An arginine on an exposed loop stands out at this site on the single-stranded DNA-binding protein from Vibrionaceae, with hydrophobic strand residues lying nearby. The starting design, a helical minibinder of 84 residues, meets that arginine with acidic side chains and lays its third and fourth helices across the strands. All structures and outcomes here are computed, and none has been checked by experiment.

Target sequence: MKNELLIEIFKENEVIDVFEGISQKNNKPFRMLSQIGYAHVGGKFPKEFKIPLQDGQPFWPAGKYLLGMNSLVVGMRGDLEIGREMFLIPANEHSPKS

Starting binder: MSELDRLLRRKLGKEEFEEFRNYVTENPLELFIAAANSPLISDFLFVYMTLKRWVEDGDEDPDIIDEAIDRAIALYREIIAEAQ

Co-folded model of the target and the binder:
Amino acid sequence: MKNELLIEIFKENEVIDVFEGISQKNNKPFRMLSQIGYAHVGGKFPKEFKIPLQDGQPFWPAGKYLLGMNSLVVGMRGDLEIGREMFLIPANEHSPKS
Amino acid sequence: MSELDRLLRRKLGKEEFEEFRNYVTENPLELFIAAANSPLISDFLFVYMTLKRWVEDGDEDPDIIDEAIDRAIALYREIIAEAQ
């Protein structure tokens, strides 16, 4: 509830944003993939948020999401660390539950 | 120590690398939340998480990885400068 990261993805964001660049040292090309979402962090308007995507990963469909705990990894001392992927879990607050 | 950690330590030096490690491991959920409030932190996380993947999978060019490490360090230093 509080301190949760709610990310909203709109229909306009159902697209993979491709950042392309070229190495300054060897002119080899590279690509970094993301999807734009909007984080609800308590202000009047949601904030643009970059969601990293892997090669071959489909974009997230429009909807509301929470940050999945598997976006963090357990380090050598049992501490949580930032992982290499961002996972989202659908935020279905009106879904029927027993 | 991960390979990404070794590459970062080489560029930052021992003292600054320990500060960097504390920043990214102290409270990672709060770091994701902070990124929602800061385009600078959002950009840093995007580059840093991409670097983790590139280094772990071993399928990106070493010069590209080196340049991305420089970018992540520049972003980190800007974040720390703003916090002071």
């Amino acid at each position: 509830m509080k301190n949760e990261l709610l990310i909203e993805i709109f229909k306009e964001n159902e697209v993979i944003d491709v950042f392309e660049g070229i190495s300054q040292k060897n002119n080899k090309p590279f690509r970094m993939l993301s999807q734009i979402g909007y984080a609800h962090v308590g202000g009047k308007f949601p904030k643009e948020f970059k969601i990293p995507l892997q090669d071959g990963q489909p974009f997230w469909p429009a909807g509301k999401y929470l940050l999945g705990m598997n976006s963090l990894v357990v380090g050598m001392r049992g501490d949580l660390e930032i992982g290499r992927e961002m996972f989202l879990i659908p935020a279905n607050e009106h879904s029927p539950k027993s | 120590m991960s390979e990404l950690d070794r590459l970062l330590r080489r560029k930052l030096g021992k003292e600054e690398f320990e500060e960097f490690r504390n920043y990214v491991t102290e409270n990672p959920l709060e770091l994701f939340i902070a990124a929602a409030n800061s385009p600078l932190i959002s950009d840093f996380l995007f580059v840093y998480m991409t670097l983790k993947r590139w280094v772990e999978d071993g399928d990106e060019d070493p010069d590209i990885i080196d340049e991305a490490i420089d970018r992540a360090i520049a972003l980190y230093r800007e974040i720390i400068a703003e916090a002071q």

Each variant mutates the binder and is compared with the best design so far. Its mutations are kept only if it improves on that design.

## Variant 1: helix 3

What does A to W at position 36 do?

Prediction: The effect is negative. The alanine rests against target V41 and F49, and tryptophan keeps both while reaching L5, I7, A39 and L67. The extra contacts do not help, perhaps because a large ring keeps the helix from seating well.

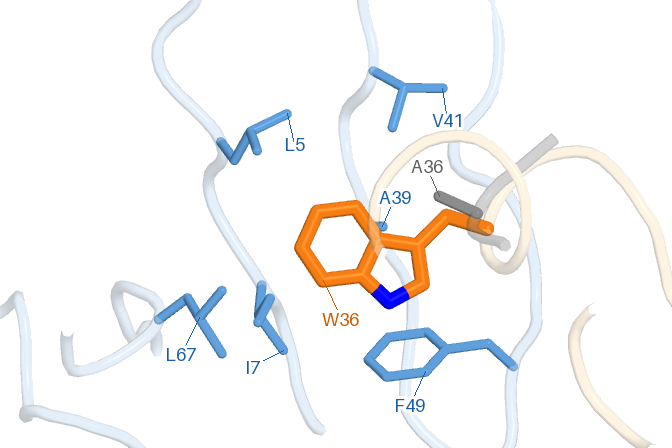
A to W at position 36 near target L5, V41 and F49, with the old side chain gray, the new one orange and target residues blue. These views use one predicted model apiece and draw its polar contacts as dashes; a bond that most other predictions lack is treated as absent in the text.

## Variant 2: helix 3

How does N to Q at position 37 fare?

Prediction: The effect is neutral. Asparagine only grazes target V41, and the longer glutamine settles against it. A polar amide probably gains little from a valine.

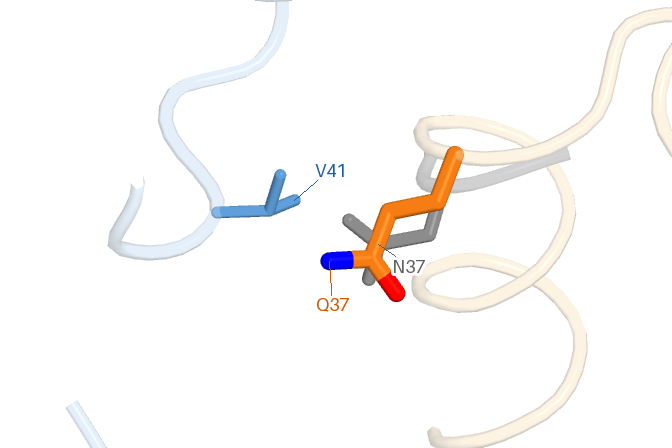
N to Q at position 37, beside target V41.

## Variant 3: helices 3 and 4

What follows from E to R at position 30, L to M at 45 and F to L at 46?

Prediction: Together they are neutral. Binder residue 30 loses a faint contact with target N3, while the methionine comes to rest on target I82. Leucine keeps the phenylalanine's contacts with target M32, S34 and P52 but gives up L33 and K50. Gains and losses may cancel.

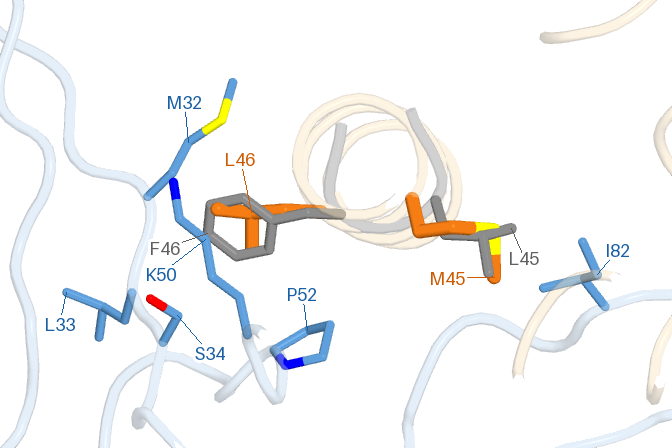
F to L at position 46 and L to M at 45, with target M32, S34, P52 and I82.

## Variant 4: helices 4 and 5

What about T to N at position 50 with A to Q at 68?

Prediction: The effect is positive, and both mutations are kept. Binder residue 50 touches target M32 before and after. At 68, glutamine reaches target F30 and M32, where alanine had no lasting contact. Covering that hydrophobic patch could explain the gain, though neither mutation is tested alone.

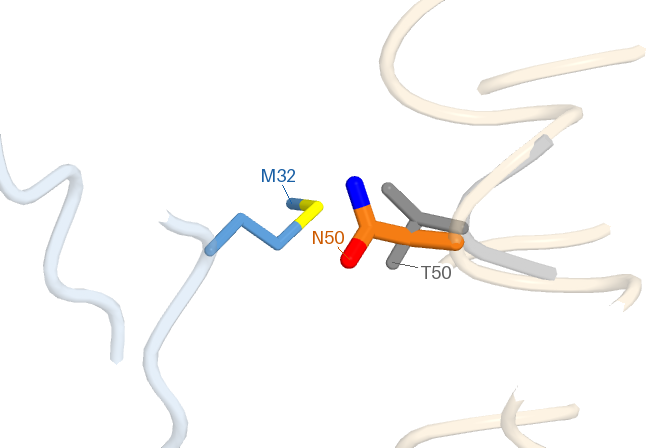
T to N at position 50, beside target M32.

## Variant 5: helices 2 and 5

How do T to S at position 25 and E to P at 67 compare?

Prediction: The effect is strongly negative. Binder residue 25 is marginal either way, but the glutamate hydrogen-bonds to target S23 and the backbone of Q24 and K25. Proline loses all of this and may distort the helix, making it the likelier cause. Binder Q68 also slips off target F30.

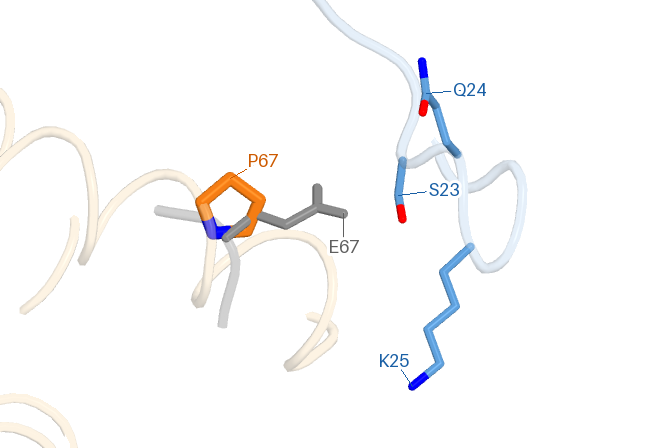
E to P at position 67, with target S23, Q24 and K25.

## Variant 6: helices 2 and 4

What comes of V to I at position 24 and E to L at 56?

Prediction: The pair is neutral. Binder residue 24 loses only faint contacts with target E81 and I82. Leucine replaces a salt bridge to target R84 with nonpolar contact, perhaps tolerated because binder D57 still pairs with that arginine.

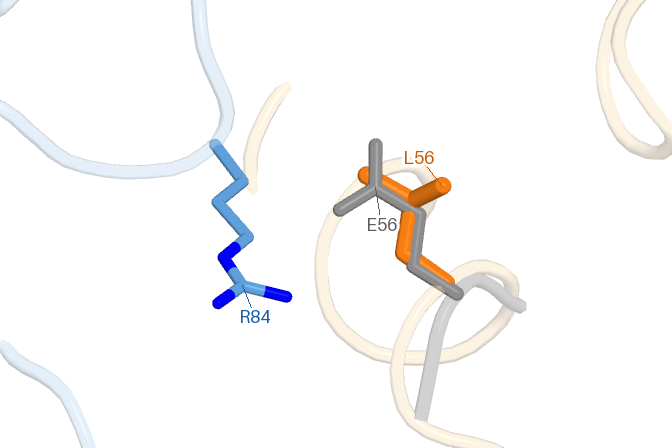
E to L at position 56, beside target R84.

## Variant 7: helix 4

What does S to Q at position 42 bring?

Prediction: A positive effect, so glutamine is carried forward. Serine hardly reaches target K50, whereas glutamine hydrogen-bonds to the backbone of target E48 and K50 and lies against F49. Its length and amide group seem well suited to the exposed backbone of this strand.

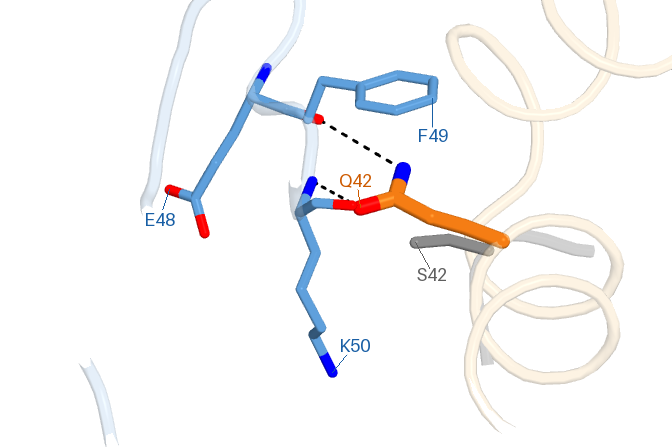
S to Q at position 42, with target E48, F49 and K50.

## Variant 8: helices 3, 4 and 5

What happens with A to Y at position 36, D to Y at 57 and D to F at 63?

Prediction: The combined effect is strongly negative. Tyrosine at 36 adds target L5 and A39, and may crowd the site as tryptophan seemed to. The other rings still touch the target, but residue 57 loses its salt bridge to target R84 and residue 63 its hydrogen bond to target N26. Any of these could contribute.

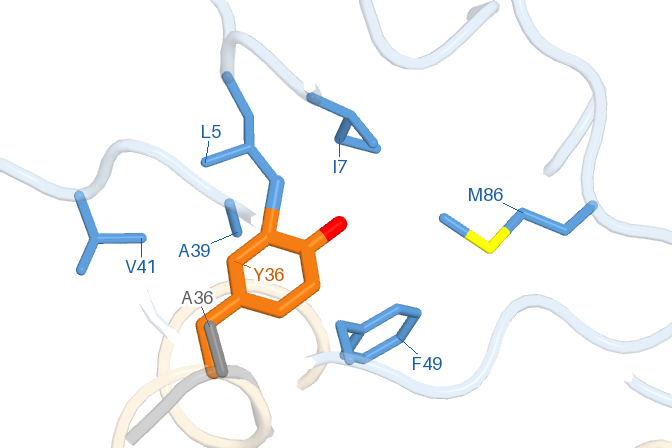
A to Y at position 36, with target L5, A39, V41 and F49.

## Variant 9: helix 3

How do P to L at position 28 and I to K at 33 fare?

Prediction: Their effect is negative. Leucine keeps the proline's contacts with target L72, L80 and E81 and adds I82. Lysine leaves target L5, touches V41 and hydrogen-bonds to the backbone of E4. These contacts do not readily explain the decline, although a charge near hydrophobic residues may be costly.

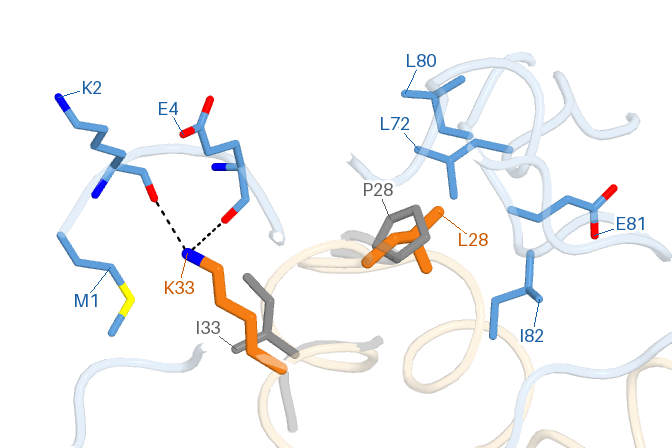
P to L at position 28 and I to K at 33, with target E4, L72, L80, E81 and I82.

## Variant 10: helix 3

What is the effect of A to F at position 35?

Prediction: It is negative. Both side chains touch target F49, but with the ring present, binder A36 loses target V41 and F49, and binder Q42 loses its hydrogen bond to the target K50 backbone. The added bulk appears to push its neighbours away.

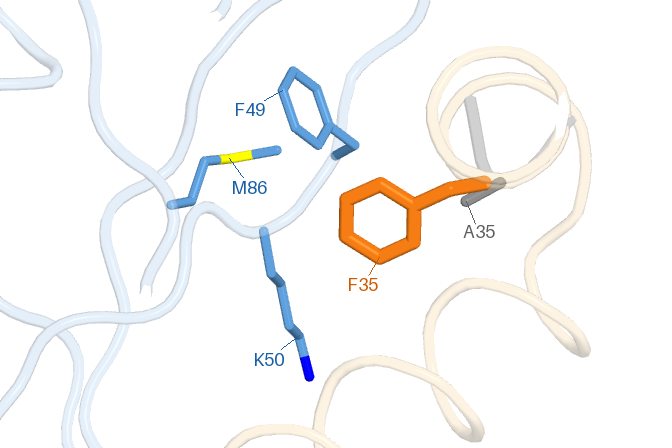
A to F at position 35, with target F49, K50 and M86.

## Variant 11: helices 2 and 4

What follows from R to Y at position 21, P to K at 39 and W to M at 54?

Prediction: The effect is positive, and all three are kept. Tyrosine trades the arginine's salt bridge to target E81 for contact with target R77 and a hydrogen bond to D79. Binder residue 39 stays off the interface, and methionine keeps target M32 while releasing F30.

New salt bridges join binder E18 to target R77 and binder K52 to target E81, while the one between binder D43 and target K50 disappears. The rearranged polar contacts may help, but no single mutation can be credited.

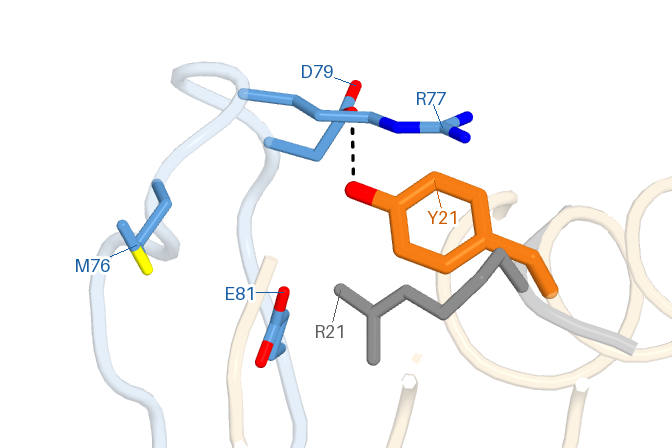
R to Y at position 21, with target R77, D79 and E81.

## Variant 12: helix 4

What does M to Y at position 49 do?

Prediction: A strongly negative effect results. Methionine nestles among target P52, I82, R84, E85 and M86. Tyrosine keeps these and takes up G83, which binder K52 loses. A rigid ring may fit this pocket less well than a flexible chain, though the contacts alone do not explain so large a drop.

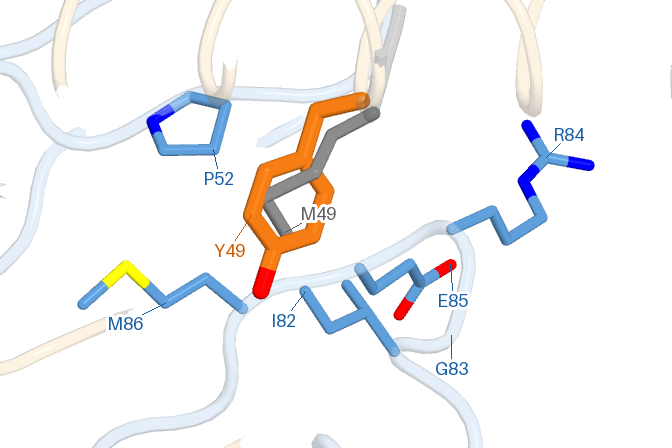
M to Y at position 49, with target P52 and I82 through M86.

## Variant 13: helix 4 and the following loop

What about K to S at position 52 with E to S at 60?

Prediction: The effect is negative. The glutamate only brushes target F30, so attention falls on position 52. Serine still touches target R84 but loses the salt bridge to E81, the hydrogen bond to the I82 backbone and contact with G83. It is probably too short for this loop.

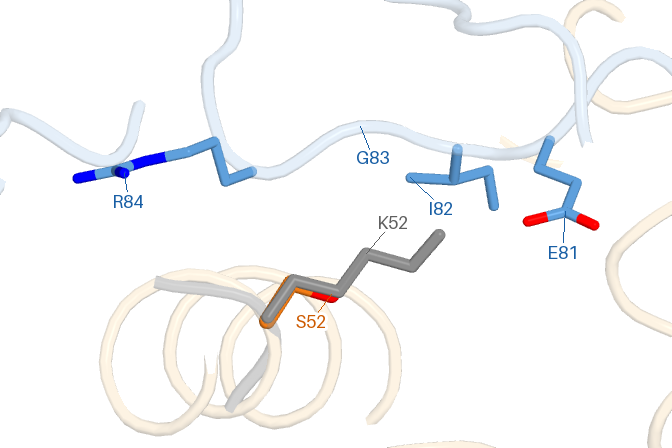
K to S at position 52, with target E81, I82, G83 and R84.

## Variant 14: the N-terminus

How does S to A at position 2 fare?

Prediction: The effect is neutral. Both side chains merely skim target M76, so the hydroxyl seems to add little.

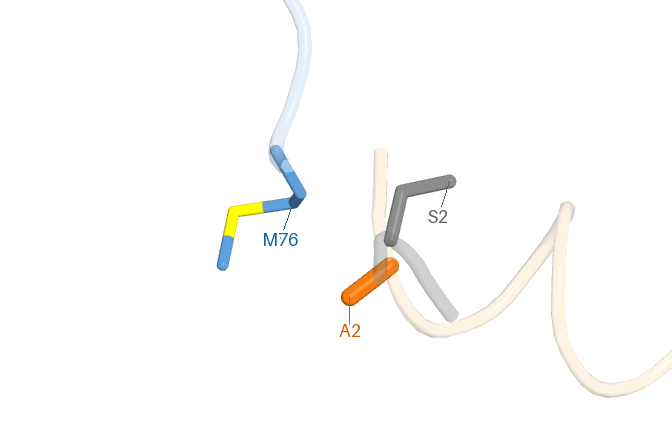
S to A at position 2, near target M76.

## Variant 15: helix 1

What comes of L to I at position 8?

Prediction: A neutral effect. Neither isomer makes lasting contact with the target, which probably explains the indifference.

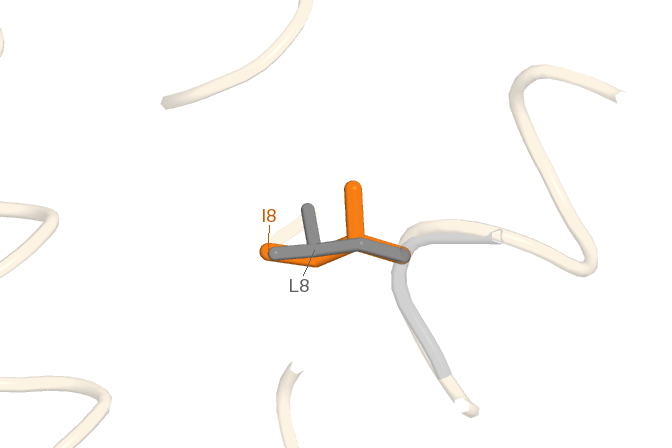
L to I at position 8, with no target residue close enough to draw.

## Variant 16: the N-terminus and helices 2 and 4

What happens with M to T at position 1, V to I at 24 and K to Q at 52?

Prediction: Together they are neutral. Binder residues 1 and 24 remain peripheral. Like serine, glutamine loses the salt bridge to target E81, but it keeps the hydrogen bond to the I82 backbone and contact with G83. This suggests that reach and hydrogen bonding matter more here than charge.

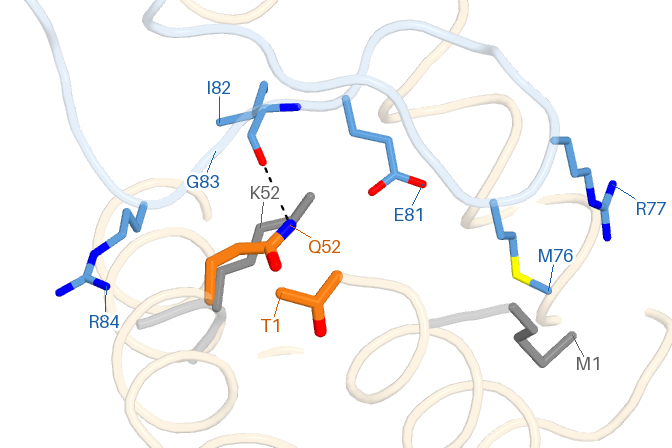
K to Q at position 52 and M to T at 1, with target M76, E81, I82, G83 and R84.

## The resulting design

The best design is variant 11, which carries Y21, K39, Q42, N50, M54 and Q68. Its predicted interface is confident and far better than that of the starting design.

Final binder: MSELDRLLRRKLGKEEFEEFYNYVTENPLELFIAAANSKLIQDFLFVYMNLKRMVEDGDEDPDIIDEQIDRAIALYREIIAEAQ

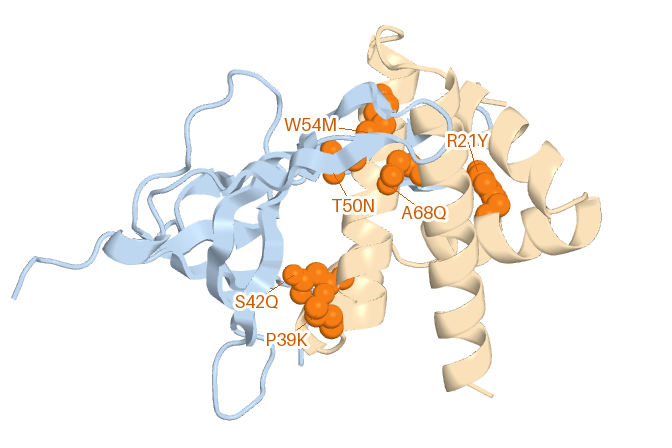
The whole final complex, with the target pale blue, the binder pale orange and the side chains that differ from the start as orange spheres.

## What this target wants

The predictions favor a close-fitting hydrophobic core. Binder L31, F32 and L45 cover target I82, F46 lies over target M32 and P52, and flexible M49 fills the pocket beside target R84. Small side chains suit binder positions 35 and 36, opposite target F49 and V41.

Around that core, they favor polar side chains long enough to reach the target's backbone: glutamine at binder position 42, lysine or glutamine at 52, and glutamate at 67. The best design also sets acidic residues against target R84, K25 and K28, Y21 against target R77 and D79, and Q68 against target F30 and M32, although their separate contributions are unresolved.

The predictions argue against aromatic rings at binder positions 35, 36 and 49. With less certainty, they also discourage proline at 67, a short side chain at 52, and replacing the aspartates at 57 and 63 with rings. On this surface, they favor fit and well-placed hydrogen bonds over added bulk.